# Mutating a minibinder against a cupredoxin domain protein

The target was a cupredoxin domain-containing protein from Betaproteobacteria. The site spanned a hydrophobic, largely helical stretch near its N-terminus and a neighboring patch of loops and strand bearing charged and aromatic side chains.

Target sequence: MIMQRIHAFLVPLLLTASLAVANGPAATAGPAVEVLIEEYKFKPADLKIKAGTTVKWVNKERRTSHSVLFTGPGGFESARFFPDESYSRKFDKPGIYPYTCGPHPEMLGKIEVVD

Starting binder, 94 residues: GYSDEQVRAMSEEQLLRAQQQLARRLEREIRRARARGPRRRPRFDEDDYMAYFYFRKRAERLLERELARGGFSRVFLRIVEMQQRLARLLMQEQ

All structures and binding changes here came from computational prediction, and none was measured. Each mutant was built on the current lead and compared with it.

## Helices 3 and 4 across the site

L63A trimmed a leucine in the binder's helix 3 that lay against the target's P12 and L15. Predicted binding was essentially unchanged, and the starting design remained the lead. The alanine only grazed target V11 and the binder shifted, so this leucine's packing appeared dispensable in that setting.

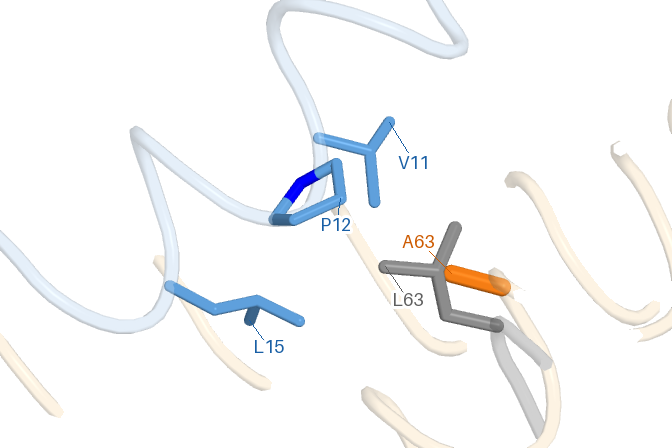
Binder mutation L63A near target V11, P12 and L15, with the old side chain in gray, the new one in orange and target residues in blue. Dashes in these pictures mark polar contacts in a single prediction; only those that persist from model to model count as bonds in the text.

Y49M replaced a helix 3 tyrosine that rested on the target's R80 and F82. The mutation was predicted to strengthen binding, and the mutant became the current lead. Methionine kept both partners, while binder R41 gained a salt bridge to target E77. A slimmer, flexible side chain may have settled more easily here, letting the nearby binder residues reach the target.

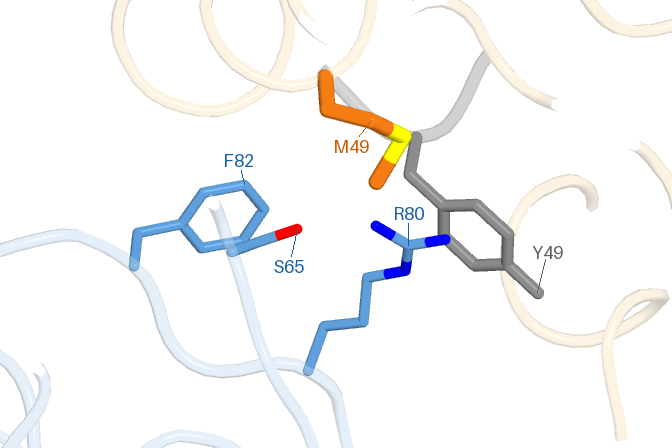
Binder mutation Y49M with target S65, R80 and F82.

Near the end of helix 4, E93L removed a glutamate that formed a salt bridge with target R80. Predicted binding was reduced, and the mutation was dropped. The leucine found no lasting partner. Binder F44 came to rest on target R80, but binder R41 also drew close to that arginine, so the loss of a countercharge in an increasingly positive neighborhood was the likely cost.

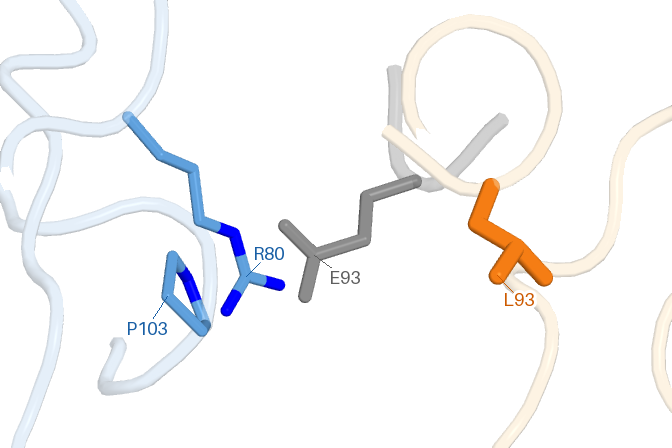
Binder mutation E93L with target R80 and P103.

## The middle and start of helix 3

Binder R56 lay against target L19 and paired with target E85, and R56E reversed its charge. This was predicted to weaken binding greatly. The mutant could not be placed on the target with confidence, so it offered no reliable contacts. Presumably an attraction to E85 had become a repulsion.

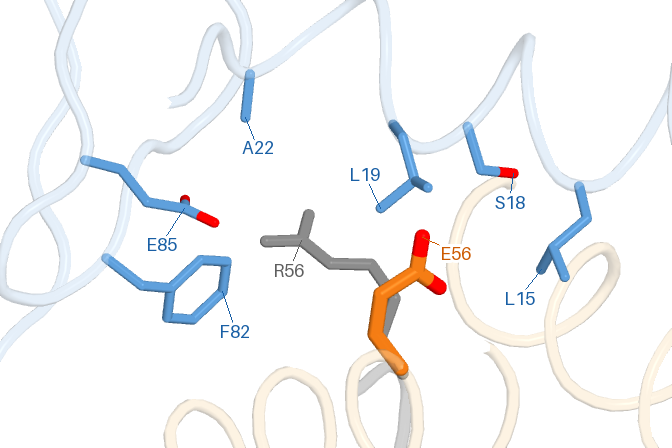
Binder mutation R56E, overlaid on the earlier design's pose, with target L15, S18, L19, F82 and E85.

R56Y exchanged the same arginine, with its links to target L19 and E85, for a neutral aromatic ring. Predicted binding fell, and arginine stayed. The tyrosine made no persistent contact and the binder moved: its Q94 reached target A79, but its E60, L63 and F72 came away from target L19, L15 and H7, respectively. The salt bridge may therefore have helped position the rest of the helix.

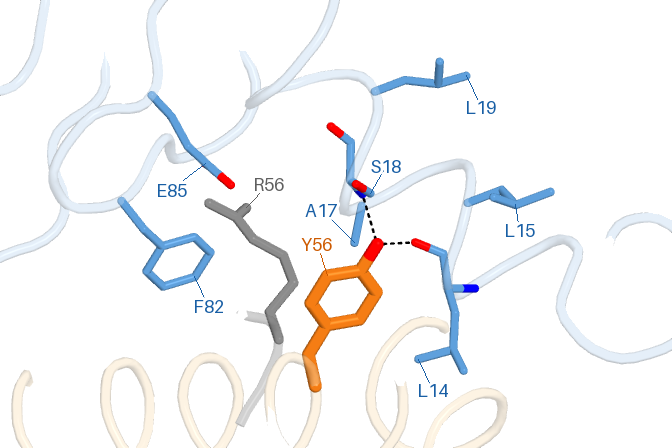
Binder mutation R56Y with target L14, L15, S18, L19, F82 and E85.

M50L put a branched side chain in place of a binder methionine that touched the target's R63 and P83. The prediction was for weaker binding, so the lead stood. Leucine held on to R63 but lost P83, even as binder Q94 picked up target A79. Methionine's longer reach probably let it span the two loops.

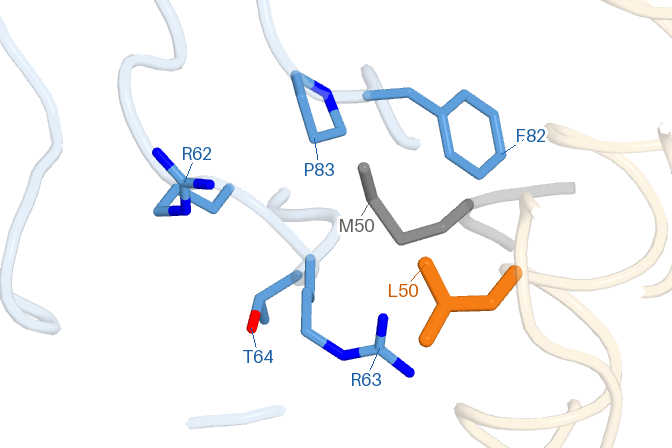
Binder mutation M50L with target R63, T64, F82 and P83.

Binder E46 leaned on target T64 in the current lead, having bonded to target S65 and R80 in the starting design. E46I made this position hydrophobic. Predicted binding dropped sharply, and no trustworthy pose emerged. The lost T64 contact hardly explained so large an effect, but a branched hydrocarbon would be a poor match for these polar, positively charged surroundings.

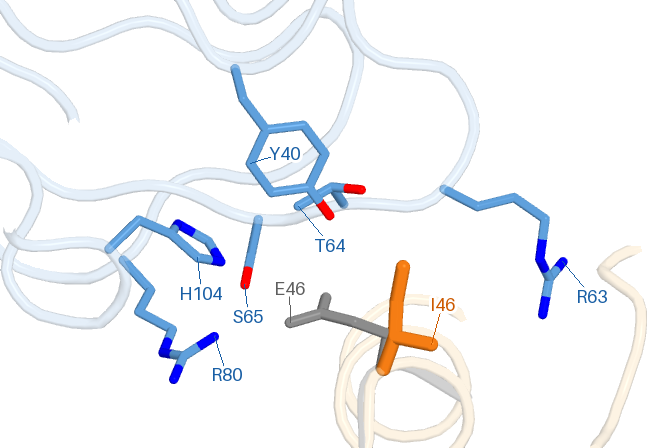
Binder mutation E46I, overlaid on the earlier design's pose, with target R63, T64, S65, R80 and H104.

E60D shortened a binder glutamate that sat against target L19. Predicted binding improved, and this mutant took over as the current lead, carrying Y49M with it. The aspartate merely brushed target L14. The pose changed, and binder R56, L63 and F72 lost their contacts with target L19, L15 and V11, respectively. These losses did not explain the gain.

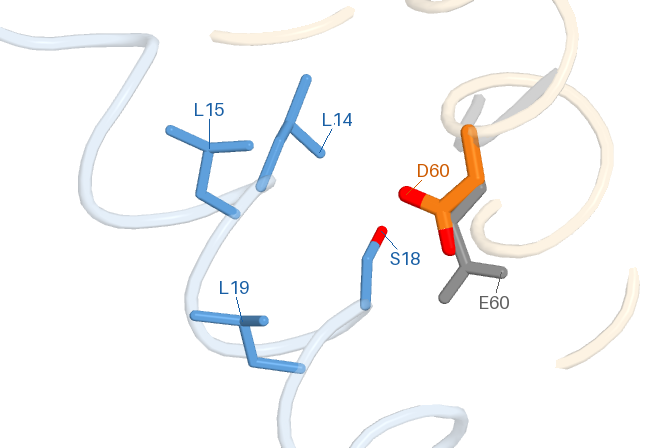
Binder mutation E60D with target L14, L15, S18 and L19.

In that lead, binder R56 retained its salt bridge to target E85, and R56L substituted a leucine. The mutation was predicted to weaken binding severely and was not kept. The binder repositioned, leaving the leucine in faint contact with target I6. Binder R41 let go of target E77, G102 and P103, while binder R43 paired with E77 and came near the like charge of target R80. Binder F44 also made a backbone hydrogen bond to R80. These new interactions apparently could not make up for losing the pairing with E85.

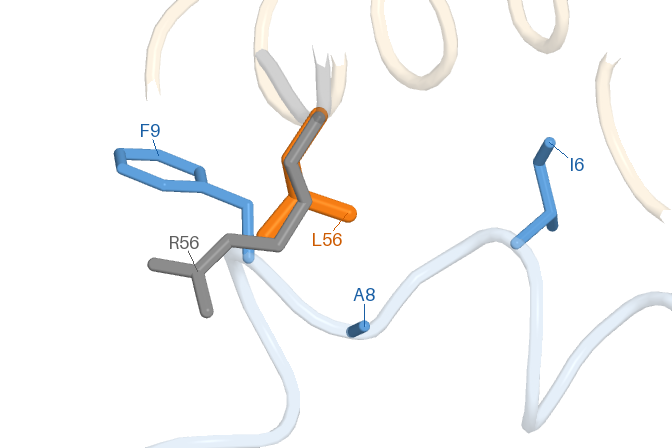
Binder mutation R56L, with the old binder overlaid on the new pose, near target I6, A8 and F9.

## The loops around target R80

E46D and Q94T were made together. Binder E46 had only glancing contact with target R63, T64, S65, R80 and H104, while the binder's terminal Q94 hydrogen-bonded to the backbone of target S78. The pair was predicted to strengthen binding, and both mutations entered the current lead.

In the shifted pose, D46 formed a salt bridge with target R80 and a hydrogen bond with target H104, and T94 rested on target E77. Binder R43 paired with E77 and lay on target G102, though it sat close to the positive R80. Binder R41 left target G102 and P103, and binder D47 lost its salt bridge to target R63. The shorter acid plausibly fitted this polar site better, but its contribution could not be separated from that of Q94T.

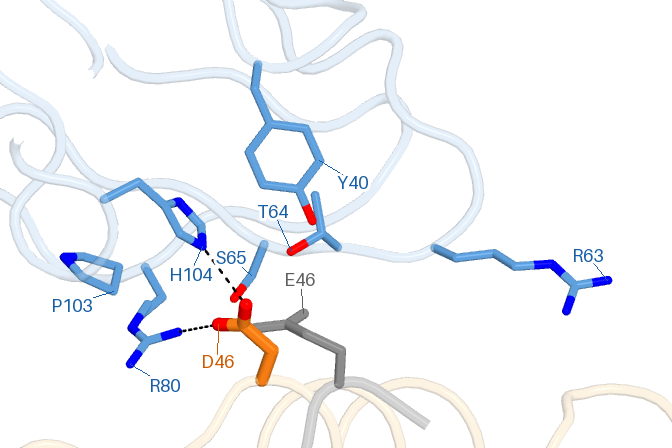
Binder mutation E46D with target R63, T64, S65, R80, P103 and H104.

## Along the target's N-terminal helix

D60I introduced a hydrophobic side chain where the binder's aspartate just grazed target L15. Predicted binding stayed about the same, so aspartate was retained. Isoleucine did settle against L15, but that contact evidently was not enough to matter.

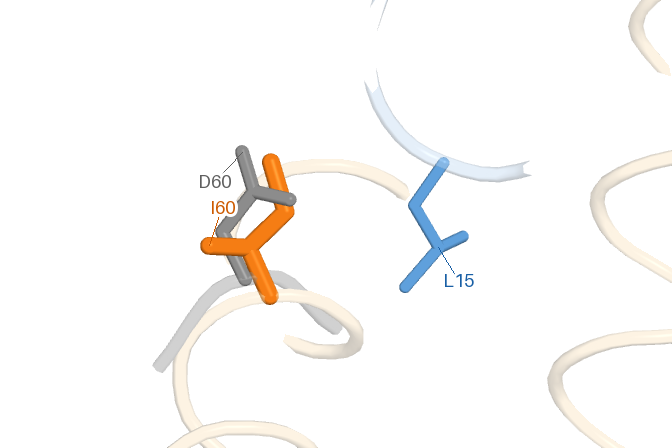
Binder mutation D60I with target L15.

D60F replaced the same aspartate, still only skimming target L15, and came with M91A, which trimmed a helix 4 methionine that had no stable target contact. Predicted binding was improved, and the double mutant became the current lead. The phenylalanine covered both L15 and L19 of the target, while A91 stayed out of contact. Burying both leucines under a broad ring was a plausible reason, although M91A could have acted indirectly and neither mutation was tested alone.

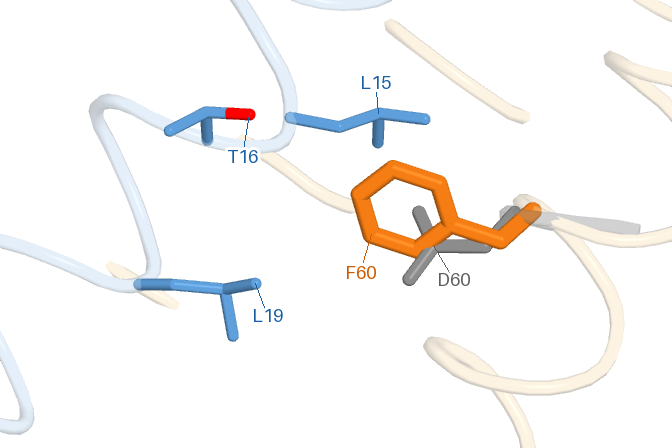
Binder mutation D60F with target L15, T16 and L19.

In helix 4, L77I altered a binder leucine that made only slight contact with target V11. There was no appreciable change in predicted binding, and the lead was kept. The isoleucine brushed target Q4, while binder L63 and F72 lost target V11 and binder V80 lost target L14. This end of the interface seemed able to absorb some rearrangement.

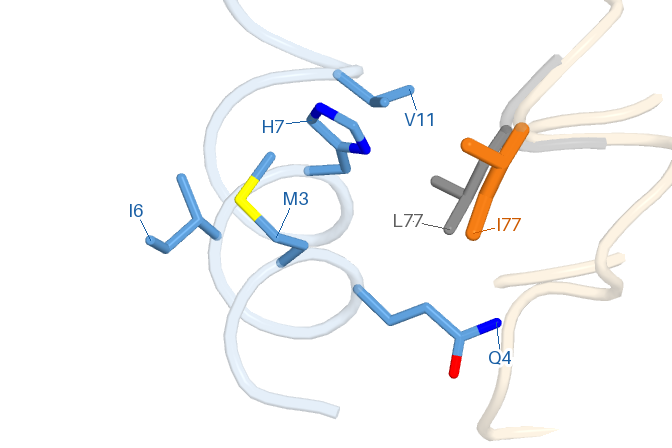
Binder mutation L77I with target Q4, H7 and V11.

## Around target F82 and the helix beside it

Binder R56 was by then touching target L19 again as well as pairing with target E85, and R56I replaced it with isoleucine. Predicted binding was greatly reduced, with no dependable pose to inspect. Like glutamate, tyrosine and leucine, isoleucine could offer E85 no positive charge, which was the simplest explanation for all the results at this position.

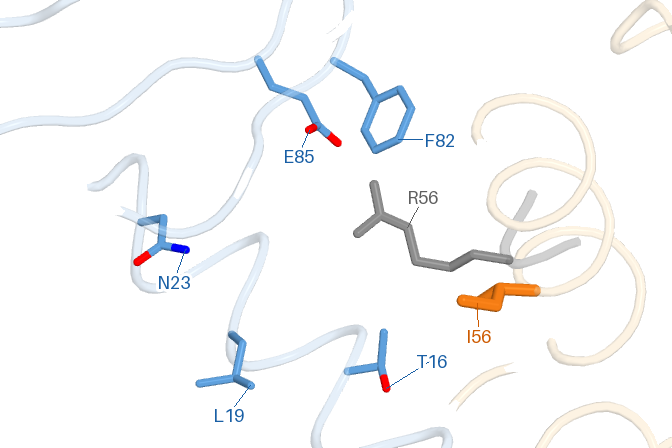
Binder mutation R56I with target T16, L19, F82 and E85.

M49L and V80L placed leucines in both parts of the interface. Binder M49 had lain on target R80 and F82, and binder V80 on target V11, L14 and L15. Together they were predicted to weaken binding substantially, and neither was kept. L49 preserved both partners, but L80 lost target L15 and binder L63 lost target P12. A larger residue at binder position 80 may have pushed the helices apart, or leucine may have fitted less well at 49. The modest contact changes did not settle which.

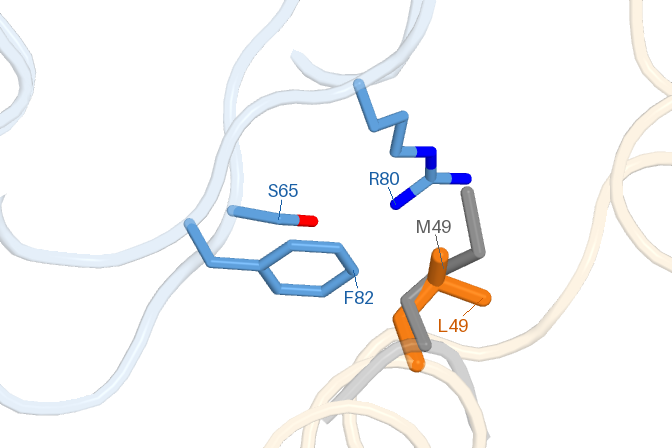
Binder mutation M49L with target S65, R80 and F82.

Y52E, at a binder tyrosine resting on target F82, was combined with L77F, at the binder leucine that grazed target V11. Predicted binding was much weaker, and the lead was unchanged. E52 scarcely reached F82. Although F77 lay against target H7 and V11, binder F60, F72 and V80 lost target L15, V11 and L14, respectively. Trading an aromatic partner of F82 for a charge could have been costly, as could wedging a ring against the target's helix, and the pair left that unresolved.

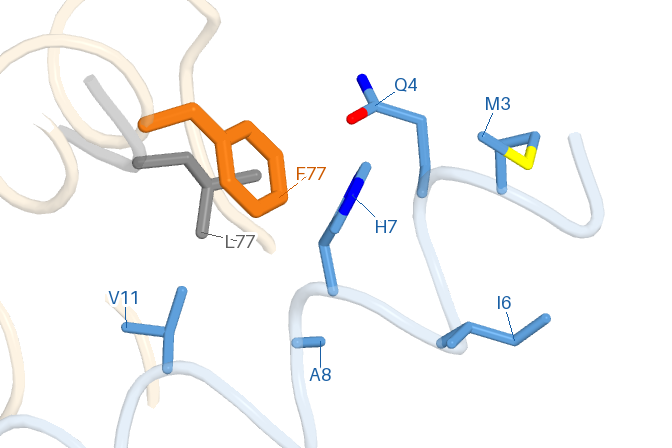
Binder mutation L77F with target H7, A8 and V11.

## The resulting design and what the target favors

The best design was the D60F and M91A mutant, which differed from the start by E46D, Y49M, E60F, M91A and Q94T. Its predicted binding was far stronger than the starting design's, and its interface was modelled with confidence.

Final binder: GYSDEQVRAMSEEQLLRAQQQLARRLEREIRRARARGPRRRPRFDDDDMMAYFYFRKRAFRLLERELARGGFSRVFLRIVEMQQRLARLLAQET

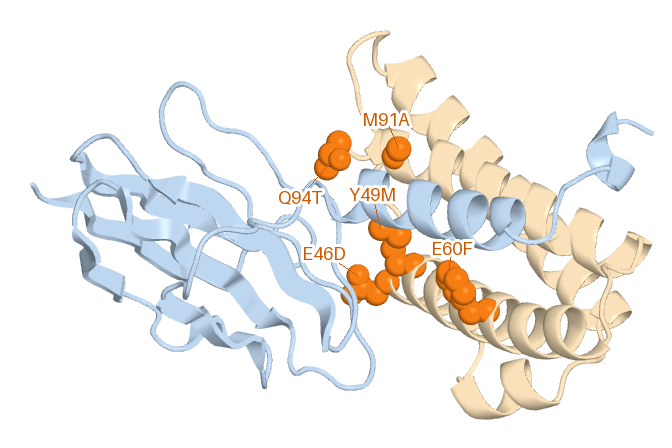
The whole final complex, with the target in pale blue, the binder in pale orange and the side chains that differ from the start as orange spheres.

The predictions favored charge pairing at the target's loops and strand. The clearest case was arginine at binder position 56, facing target E85, where acidic, aromatic and aliphatic replacements all lost ground. Target R80 favored acids at binder positions 46 and 93, and a hydrophobic substitution at either reduced predicted binding. Binder R43 added a salt bridge to target E77, though it was never mutated.

Between those charges, target F82 and P83 were covered by binder M49, M50, Y52 and F53. The predictions preferred methionine to tyrosine at 49 and to leucine at 50. The case for an aromatic ring at 52 rested on a double mutant, and F53 went untested.

The target's N-terminal helix was met mainly by hydrophobic side chains, including binder F60, L63, F72, F76 and V80. Phenylalanine at 60, alongside M91A, was the favored choice, although hydrophobicity alone brought no gain there. This region tolerated L63A and L77I, whereas both double mutants that enlarged binder position 77 or 80 fared badly. On balance, the predictions favored keeping the charge pairs and flexible methionines, covering target L15 and L19, and avoiding extra bulk on this face of helix 4.